Researcher: The target is a thioesterase from Mycobacteriales: MAGLANDGYAFTATVPVRWSDMDAFGHVNHARMVTLMEEARIEWLLSAGEEYQPLIKSAMIVHVDIRYQAQLRHDDSPLRIGMWIKGFRSVDFTIGYEIRAAGPAAQQTKPACVASTQMAVVDIEAHSLRRLTPTEKNYLRQWSRDAAPRSEGS

The starting design is a 90-residue minibinder: GLYPSRLTLDYKYGGKPSIKYEFPPLPSSKIEEMMKLAKELRIELKVDNVLFIFTPDDKDNKDDDYYKKKEKELKEIVKDTPGIKVKYKR

The predicted pose of the binder on its target:
């Protein structure tokens, strides 16, 4: 759970695609991809352990960006969605997503979709942004690909 | 059918979200399909507005006036349809 796996993802979710997710042409509805990403994101964040829950409960989506690189169909189900932290600032962090077919005939080496979500960190009672704590930043670094190399001991 | 290259969704803190869809230039035969897609998106994502952005082909010989005219024509077609906005990217 801590840090990146060998494939460079902090977490990989397996998400089934339903027939109701298809558009009239038999492809995964483009807007439904947002919902499928939400399923993957929630699975990761709920699995992250109790020490991470204050950060997770403080996060609110402010931006979604999806680039569609290949069409997906029902028989591409389930989807394999790899996630990591692309970066963070004082009051937000960004999750990266790579979405691949993982059905029986899947042979994709490239993601069908590449996406990101920007998550604002909020103080729920104050209804305002709040800063990430040093401890929360350390958590995000564990899941980041772009963490600075450690040239000194920890 | 219409196939976007990119979808962007912005959630204004305390406000209603907005959505942008990027496509290659829209042929006239696809305008009805775009209108149907916008209706479906507003319901599915619970947004008030969908912005469709069309990116001209880098290789065409058309000047800025051509795309300004195309944009104006498309805006006129969709002007009475709630929740649809269109733009040609330059």
């Amino acid at each position: 759970m801590a840090g990146l796996a060998n494939d460079g993802y902090a977490f990989t979710a397996t998400v089934p695609v339903r027939w109701s997710d298809m558009d009239a042409f038999g492809h995964v509805n483009h807007a439904r991809m947002v919902t499928l990403m939400e399923e993957a994101r929630i699975e990761w964040l709920l699995s992250a352990g109790e020490e991470y829950q204050p950060l997770i409960k403080s996060a609110m989506i402010v931006h979604v960006d999806i680039r569609y690189q290949a069409q997906l169909r029902h028989d591409d189900s389930p989807l394999r969605i790899g996630m990591w932290i692309k970066g963070f600032r004082s009051v937000d962090f960004t999750i990266g997503y790579e979405i691949r077919a993982a059905g029986p005939a899947a042979q994709q080496t490239k993601p069908a979709c590449v996406a990101s979500t920007q998550m604002a960190v909020v103080d729920i009672e104050a209804h305002s942004l709040r800063r990430l704590t040093p401890t929360e930043k350390n958590y995000l670094r564990q899941w980041s690909r772009d963490a600075a190399p450690r040239s000194e001991g920890s | 059918g219409l196939y976007p290259s990119r979808l962007t969704l912005d959630y204004k803190y305390g406000g209603k979200p907005s959505i942008k869809y990027e496509f290659p230039p829209l042929p006239s035969s696809k305008i009805e399909e775009m209108m149907k897609l916008a209706k479906e998106l507003r319901i599915e994502l619970k947004v008030d507005n969908v912005l469709f952005i069309f990116t001209p082909d880098d290789k065409d010989n058309k000047d800025d006036d051509y795309y300004k005219k195309k944009e104006k024509e498309l805006k006129e077609i969709v002007k009475d349809t709630p929740g649809i906005k269109v733009k040609y990217k330059r």

Where do they meet?

Modeller: The binder's first strand pairs with the target strand spanning Ile61 to Tyr68, while its first helix lies against target Phe25, Ala31, Arg32 and Val34. All structures and outcomes here are computed, not measured.

Researcher: What is the expected outcome of the binder mutations Leu9→Ile and Glu40→Asp?

Modeller: Probably improved binding, making this design the incumbent, the best so far, on which further mutations build. Strand residue 9 keeps its backbone pairing and packing with target Val64, and helix residue 40 has no lasting contact either way. The contacts don't explain the gain.

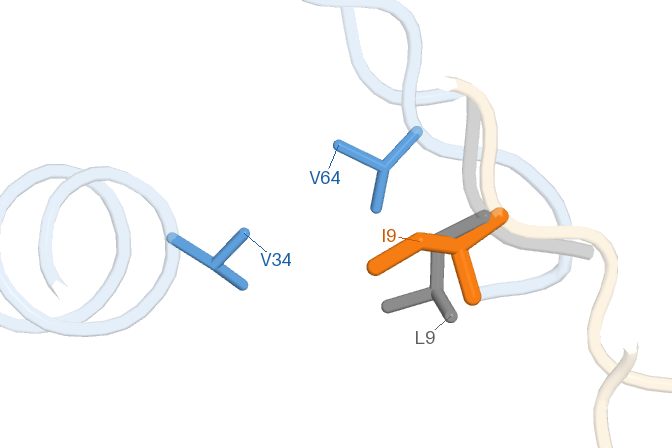
Leu9→Ile, with the old side chain gray, the new one orange, and target Val34 and Val64 blue. In every panel, a dashed line is a polar contact in that particular model; the text counts only contacts that most of the models share.

Researcher: What impact do Leu2→Ile and Leu7→Tyr have?

Modeller: Predicted binding strength decreases. Loop residue 2 still only grazes target His30. On the strand, Tyr7 keeps leucine's contacts and adds target His30 and Val34, but binder Pro4 and Glu44 lose packing. The ring may displace other parts of the interface, though neither mutation is isolated.

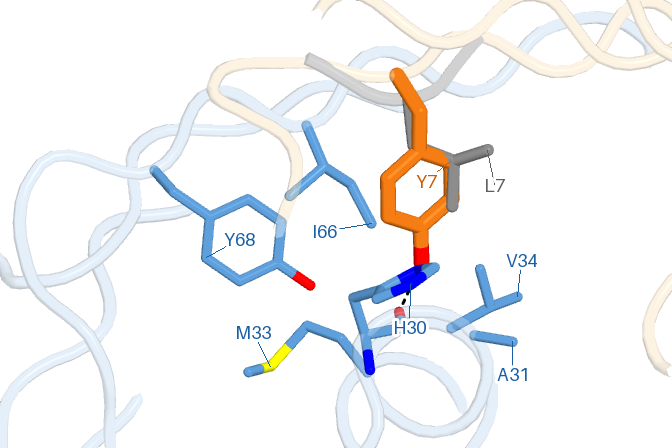
Leu7→Tyr with target His30, Val34, Ile66 and Tyr68.

Researcher: How do Arg6→His and Ile9→Phe alter recognition?

Modeller: Modelled recognition worsens sharply. Strand residue 6 trades its salt bridge with target Asp65 for a hydrogen bond and packing, while Phe9 additionally reaches target Val34. Lost charge or excess bulk could be responsible.

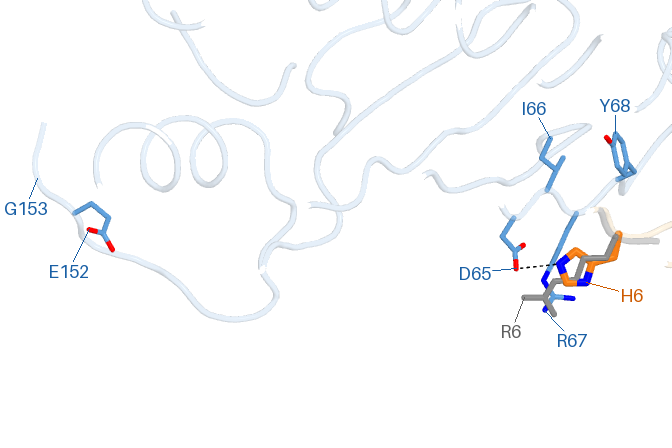
Arg6→His with target Asp65 and Arg67.

Researcher: What is expected from Pro4→Val and Tyr13→His?

Modeller: Probably unchanged binding, so the incumbent stays. Both are loop positions. Val4 rests against target His30 and Tyr68 as proline does, while His13 gives up tyrosine's contact with target Met60, which appears dispensable.

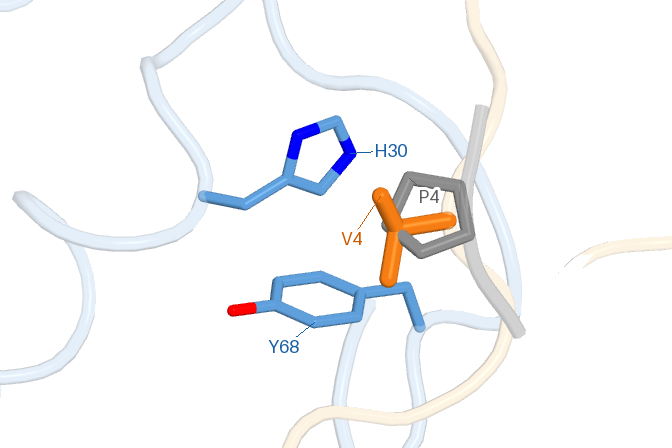
Pro4→Val with target His30 and Tyr68.

Researcher: What do Ser5→Ala and Tyr21→Phe do to predicted binding strength?

Modeller: It increases, and this design becomes the incumbent. Ala5 keeps the backbone pairing with target Tyr68 and now also nestles against it. Phe21, on the second strand, retains target His30 and reaches that same tyrosine. Shedding hydroxyls may suit this aromatic patch, although the mutations' contributions can't be separated.

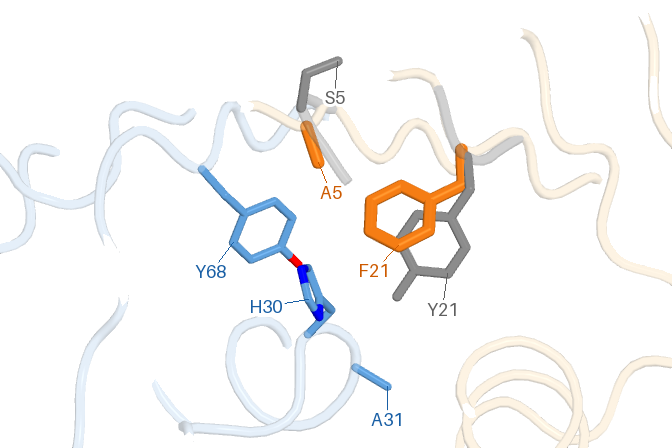
Ser5→Ala and Tyr21→Phe with target His30, Ala31 and Tyr68.

Researcher: How do Ile9→Glu and Asp40→Arg affect recognition?

Modeller: Predicted recognition worsens, and the binder sits differently. Glu9 loses isoleucine's hold on target His63 and Val64, and Arg40 loses a glancing contact with target Asn29. A charge beside the nonpolar valine is plausibly unfavorable.

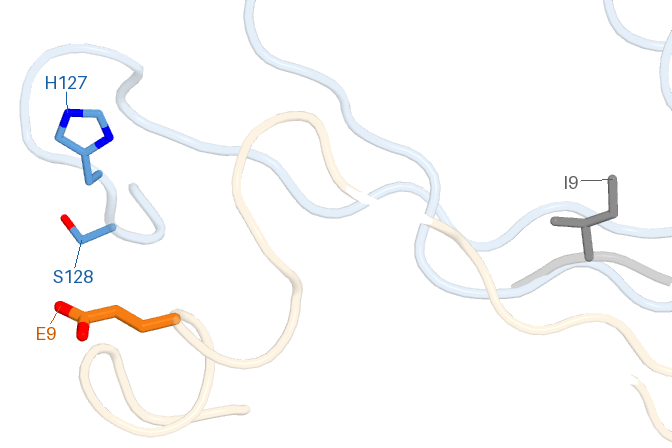
Ile9→Glu with target His127 and Ser128, the old binder overlaid on the new pose.

Researcher: What is the expected outcome of Arg6→Asn?

Modeller: Probably unchanged binding, so Arg6 stays. Asparagine loses the salt bridge to target Asp65 but also removes a positive charge beside target Arg67. Those effects may cancel.

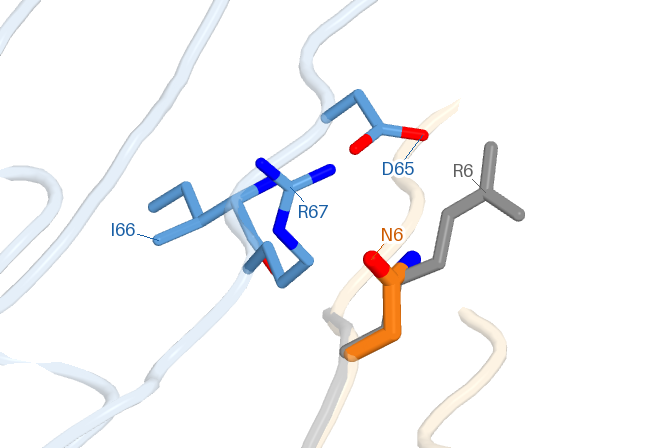
Arg6→Asn with target Asp65, Ile66 and Arg67.

Researcher: What impact does Phe23→Tyr have?

Modeller: Computed binding strength increases, giving a new incumbent. Neither ring at this second-strand position steadily touches the target. Binder Tyr3 gains a hydrogen bond to target Val28's backbone, while binder Ala5 and Phe21 lose their packing against target Tyr68. The benefit is presumably indirect.

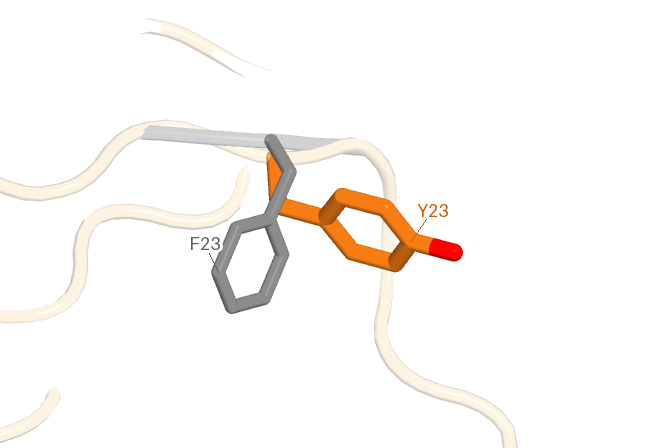
Phe23→Tyr, with no target residue near enough to draw.

Researcher: How does Leu2→Gln alter recognition?

Modeller: Modelled recognition is far worse. Leucine's backbone hydrogen bond to target His30 gives way to contact with target Gln71, and binder Tyr3 loses target Val28 and His30. Leucine may help position this loop.

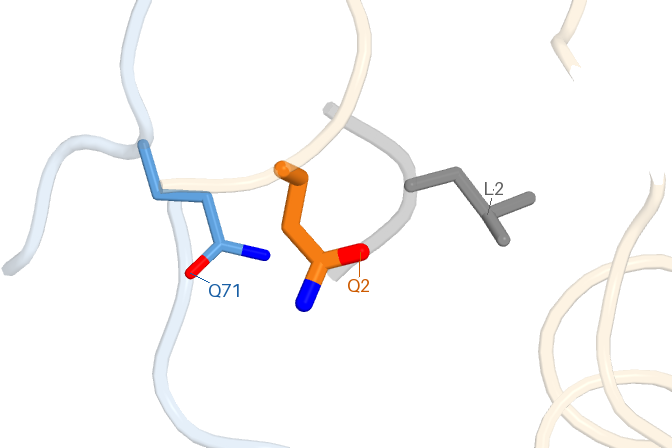
Leu2→Gln with target Gln71, the old binder overlaid on the new pose.

Researcher: What is expected from Arg6→His and Tyr11→Lys?

Modeller: Probably greatly diminished binding. His6 again forfeits the salt bridge. Lys11 keeps the strand pairing with target Val62 but loses tyrosine's contact with target Ile61. Uncovering that nonpolar side chain may be costly, though histidine could also contribute.

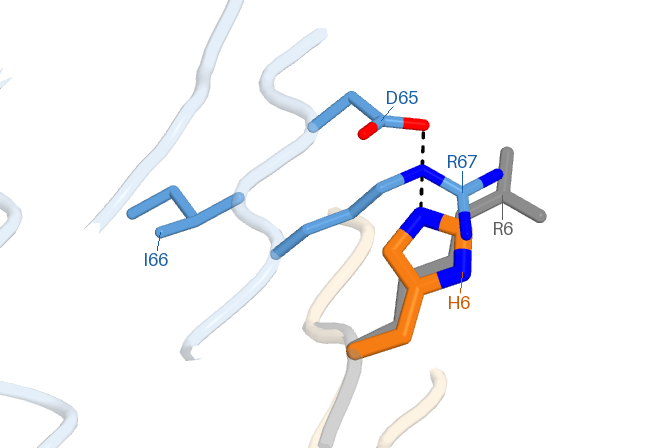
Arg6→His with target Asp65, Ile66 and Arg67.

Researcher: What does Ile9→Ser do to predicted binding strength?

Modeller: It falls steeply. The contacts with target His63 and Val64 disappear and the pose changes, as in the glutamate design. This lone mutation suggests that a hydrophobic side chain here holds the paired strands in place.

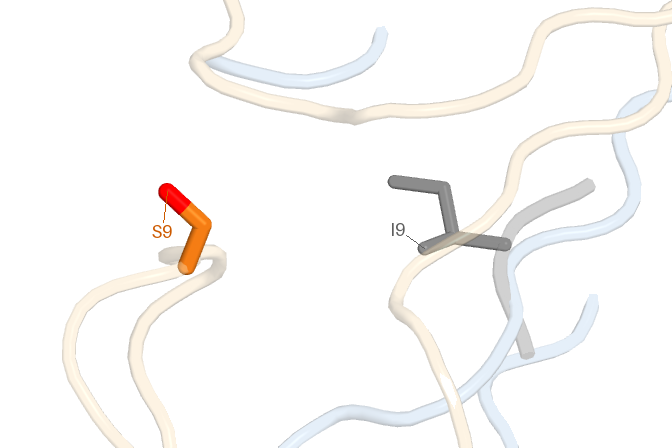
Ile9→Ser, the old binder overlaid on the new pose, with no target residue near enough to draw.

Researcher: How do Leu2→Ser and Arg6→Lys affect recognition?

Modeller: Predicted recognition worsens greatly. Lys6 preserves arginine's contacts, but Ser2 loses the bond to target His30, and binder Tyr3 loses target Val28 and Ala70. The resemblance to the Gln2 design points toward position 2, without clearing lysine.

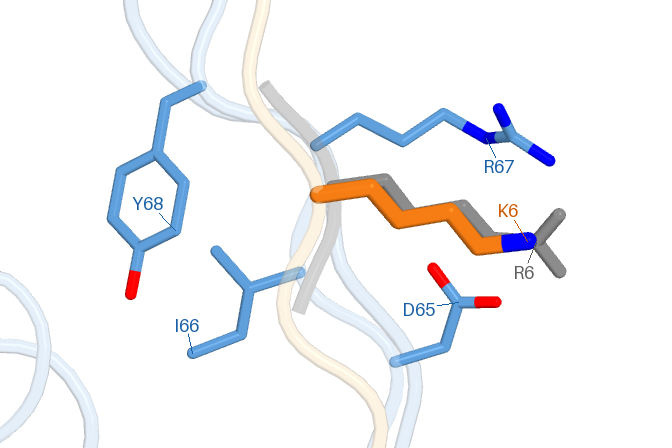
Arg6→Lys with target Asp65 and Arg67.

Researcher: What is the expected outcome of Pro4→Leu?

Modeller: Probably much weaker binding. Proline only brushes target Tyr68, whereas leucine pairs with its backbone and touches target Gln69. However, binder Tyr3 loses target Val28, His30 and Tyr68. Since the earlier Val4 design is tolerated, leucine's size or shape may be what disturbs the loop.

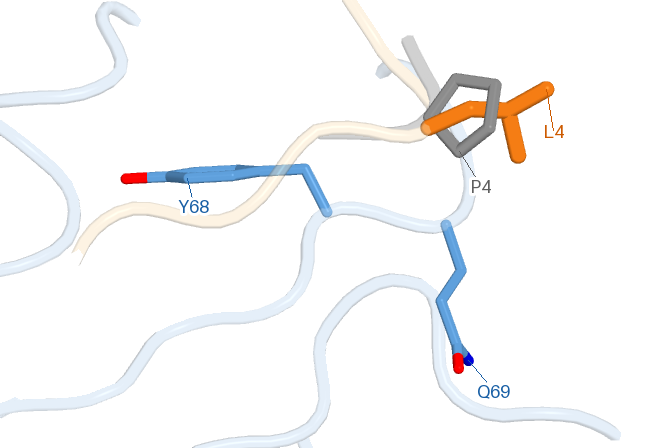
Pro4→Leu with target Tyr68 and Gln69.

Researcher: What impact does Glu44→Asp have?

Modeller: Computed binding strength decreases. This helix residue still touches target Ala31 but loses its packing and salt bridge with target Arg32. Aspartate has the same charge but is one carbon shorter, and apparently cannot reach.

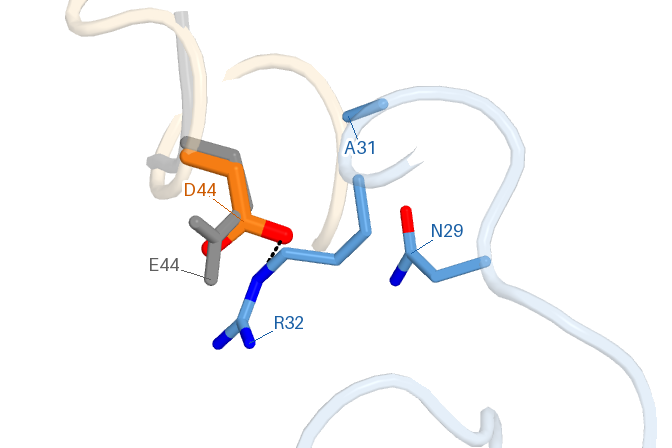
Glu44→Asp with target Asn29, Ala31 and Arg32.

Researcher: How does Ile9→Leu alter recognition?

Modeller: Modelled recognition is about the same, so Ile9 stays. Leucine drops a backbone hydrogen bond to target His63 but keeps the pairing and packing with target Val64. Either aliphatic side chain seems adequate, which cautions against crediting isoleucine for the first design's gain.

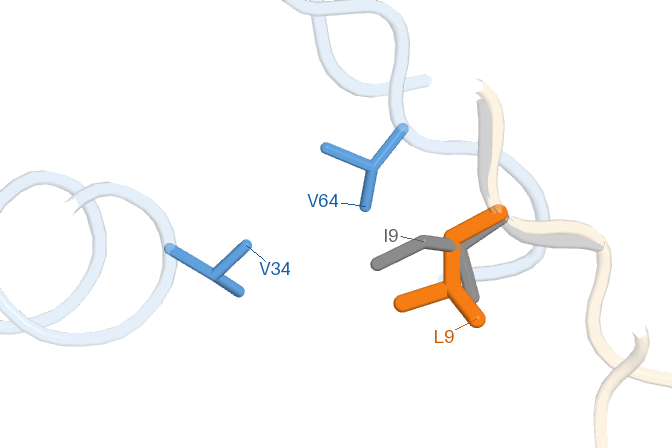
Ile9→Leu with target Val34 and Val64.

Researcher: What is expected from Gly1→Tyr and Arg6→Asn?

Modeller: Probably far weaker binding. The terminal glycine skims target His27 and Gln71, whereas tyrosine leans on target Phe25. Asn6 replaces the salt bridge to target Asp65 with a hydrogen bond, and binder Thr8 and Ile9 lose contact with target His63. Asn6 alone is neutral in an earlier background, so Tyr1 or the combination is the likelier cause.

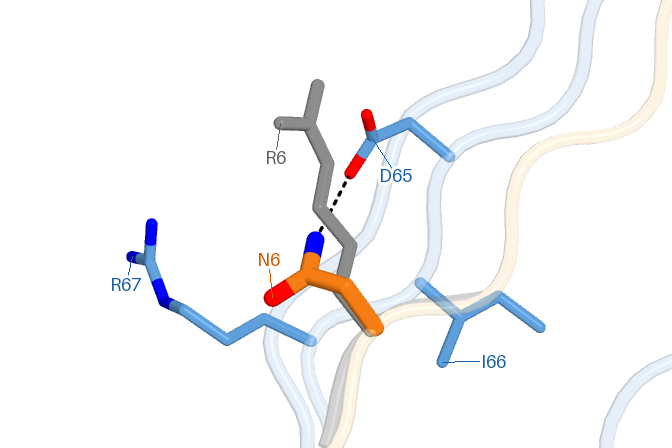
Arg6→Asn with target Asp65, Ile66 and Arg67.

Researcher: What does Leu7→Ile do to predicted binding strength?

Modeller: It decreases. Ile7 keeps its backbone pairing with target Ile66 and its contact with target Tyr68, but no longer packs against the former. Binder Tyr3 also loses its bond to target Val28. Branching nearer the backbone seems to fit less well.

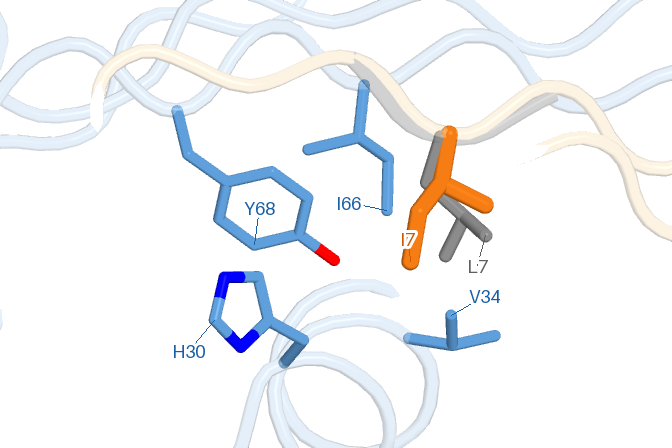
Leu7→Ile with target His30, Val34, Ile66 and Tyr68.

Researcher: How do Tyr3→Gln and Asp40→Tyr affect recognition?

Modeller: Predicted recognition worsens sharply. Gln3 keeps target Tyr68 and Gln71 but loses target Val28, His30 and Ala70. Tyr40 loses aspartate's hydrogen bond to target Asn29, and binder Glu44's salt bridge breaks. Both loop and helix suffer, so either mutation could be responsible.

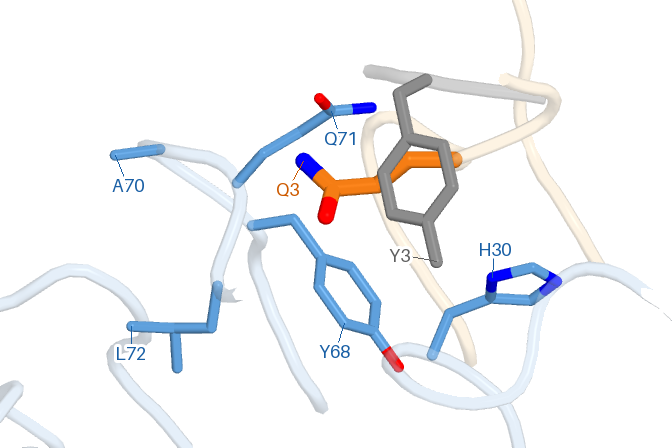
Tyr3→Gln with target His30, Tyr68, Ala70 and Gln71, the old binder overlaid on the new pose.

Researcher: Which design is best overall?

Modeller: The incumbent carrying Ser5→Ala, Leu9→Ile, Tyr21→Phe, Phe23→Tyr and Glu40→Asp. It is predicted to bind far better than the start, with a confidently modelled interface.

Its sequence is: GLYPARLTIDYKYGGKPSIKFEYPPLPSSKIEEMMKLAKDLRIELKVDNVLFIFTPDDKDNKDDDYYKKKEKELKEIVKDTPGIKVKYKR

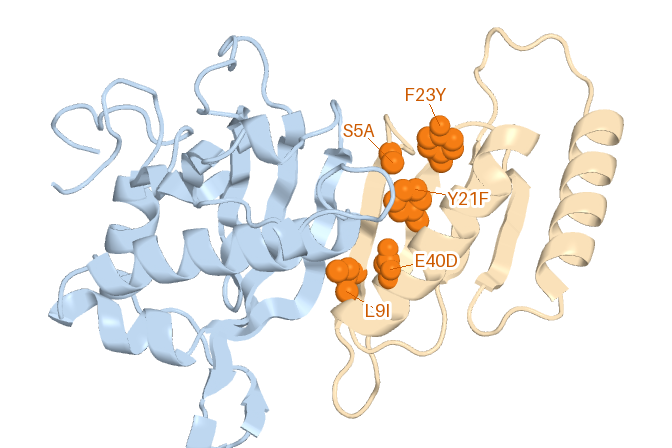
The final complex, with the target pale blue, the binder pale orange, and side chains that differ from the start as orange spheres.

Researcher: What does this target want from a binder?

Modeller: The predictions favor a strand whose positions 5, 7, 9 and 11 pair with target Tyr68, Ile66, Val64 and Val62. They prefer leucine at 7, isoleucine or leucine at 9, and possibly tyrosine at 11 to cover target Ile61. Position 6 accepts arginine or, as a lone mutation, asparagine.

Ahead of the strand, they favor keeping binder Gly1, Leu2 and Pro4 around Tyr3, whose ring lies among target His30, Tyr68, Ala70 and Gln71. On the helix, they favor Glu44, long enough to reach target Arg32, and retain Asp40 beside target Asn29. Binder Ala5 and Phe21 help as a pair, and Tyr23 helps without steady contact.

They argue against polar residues at 2 or 9, a shorter acid at 44, and larger side chains that gain new contacts at the expense of existing ones.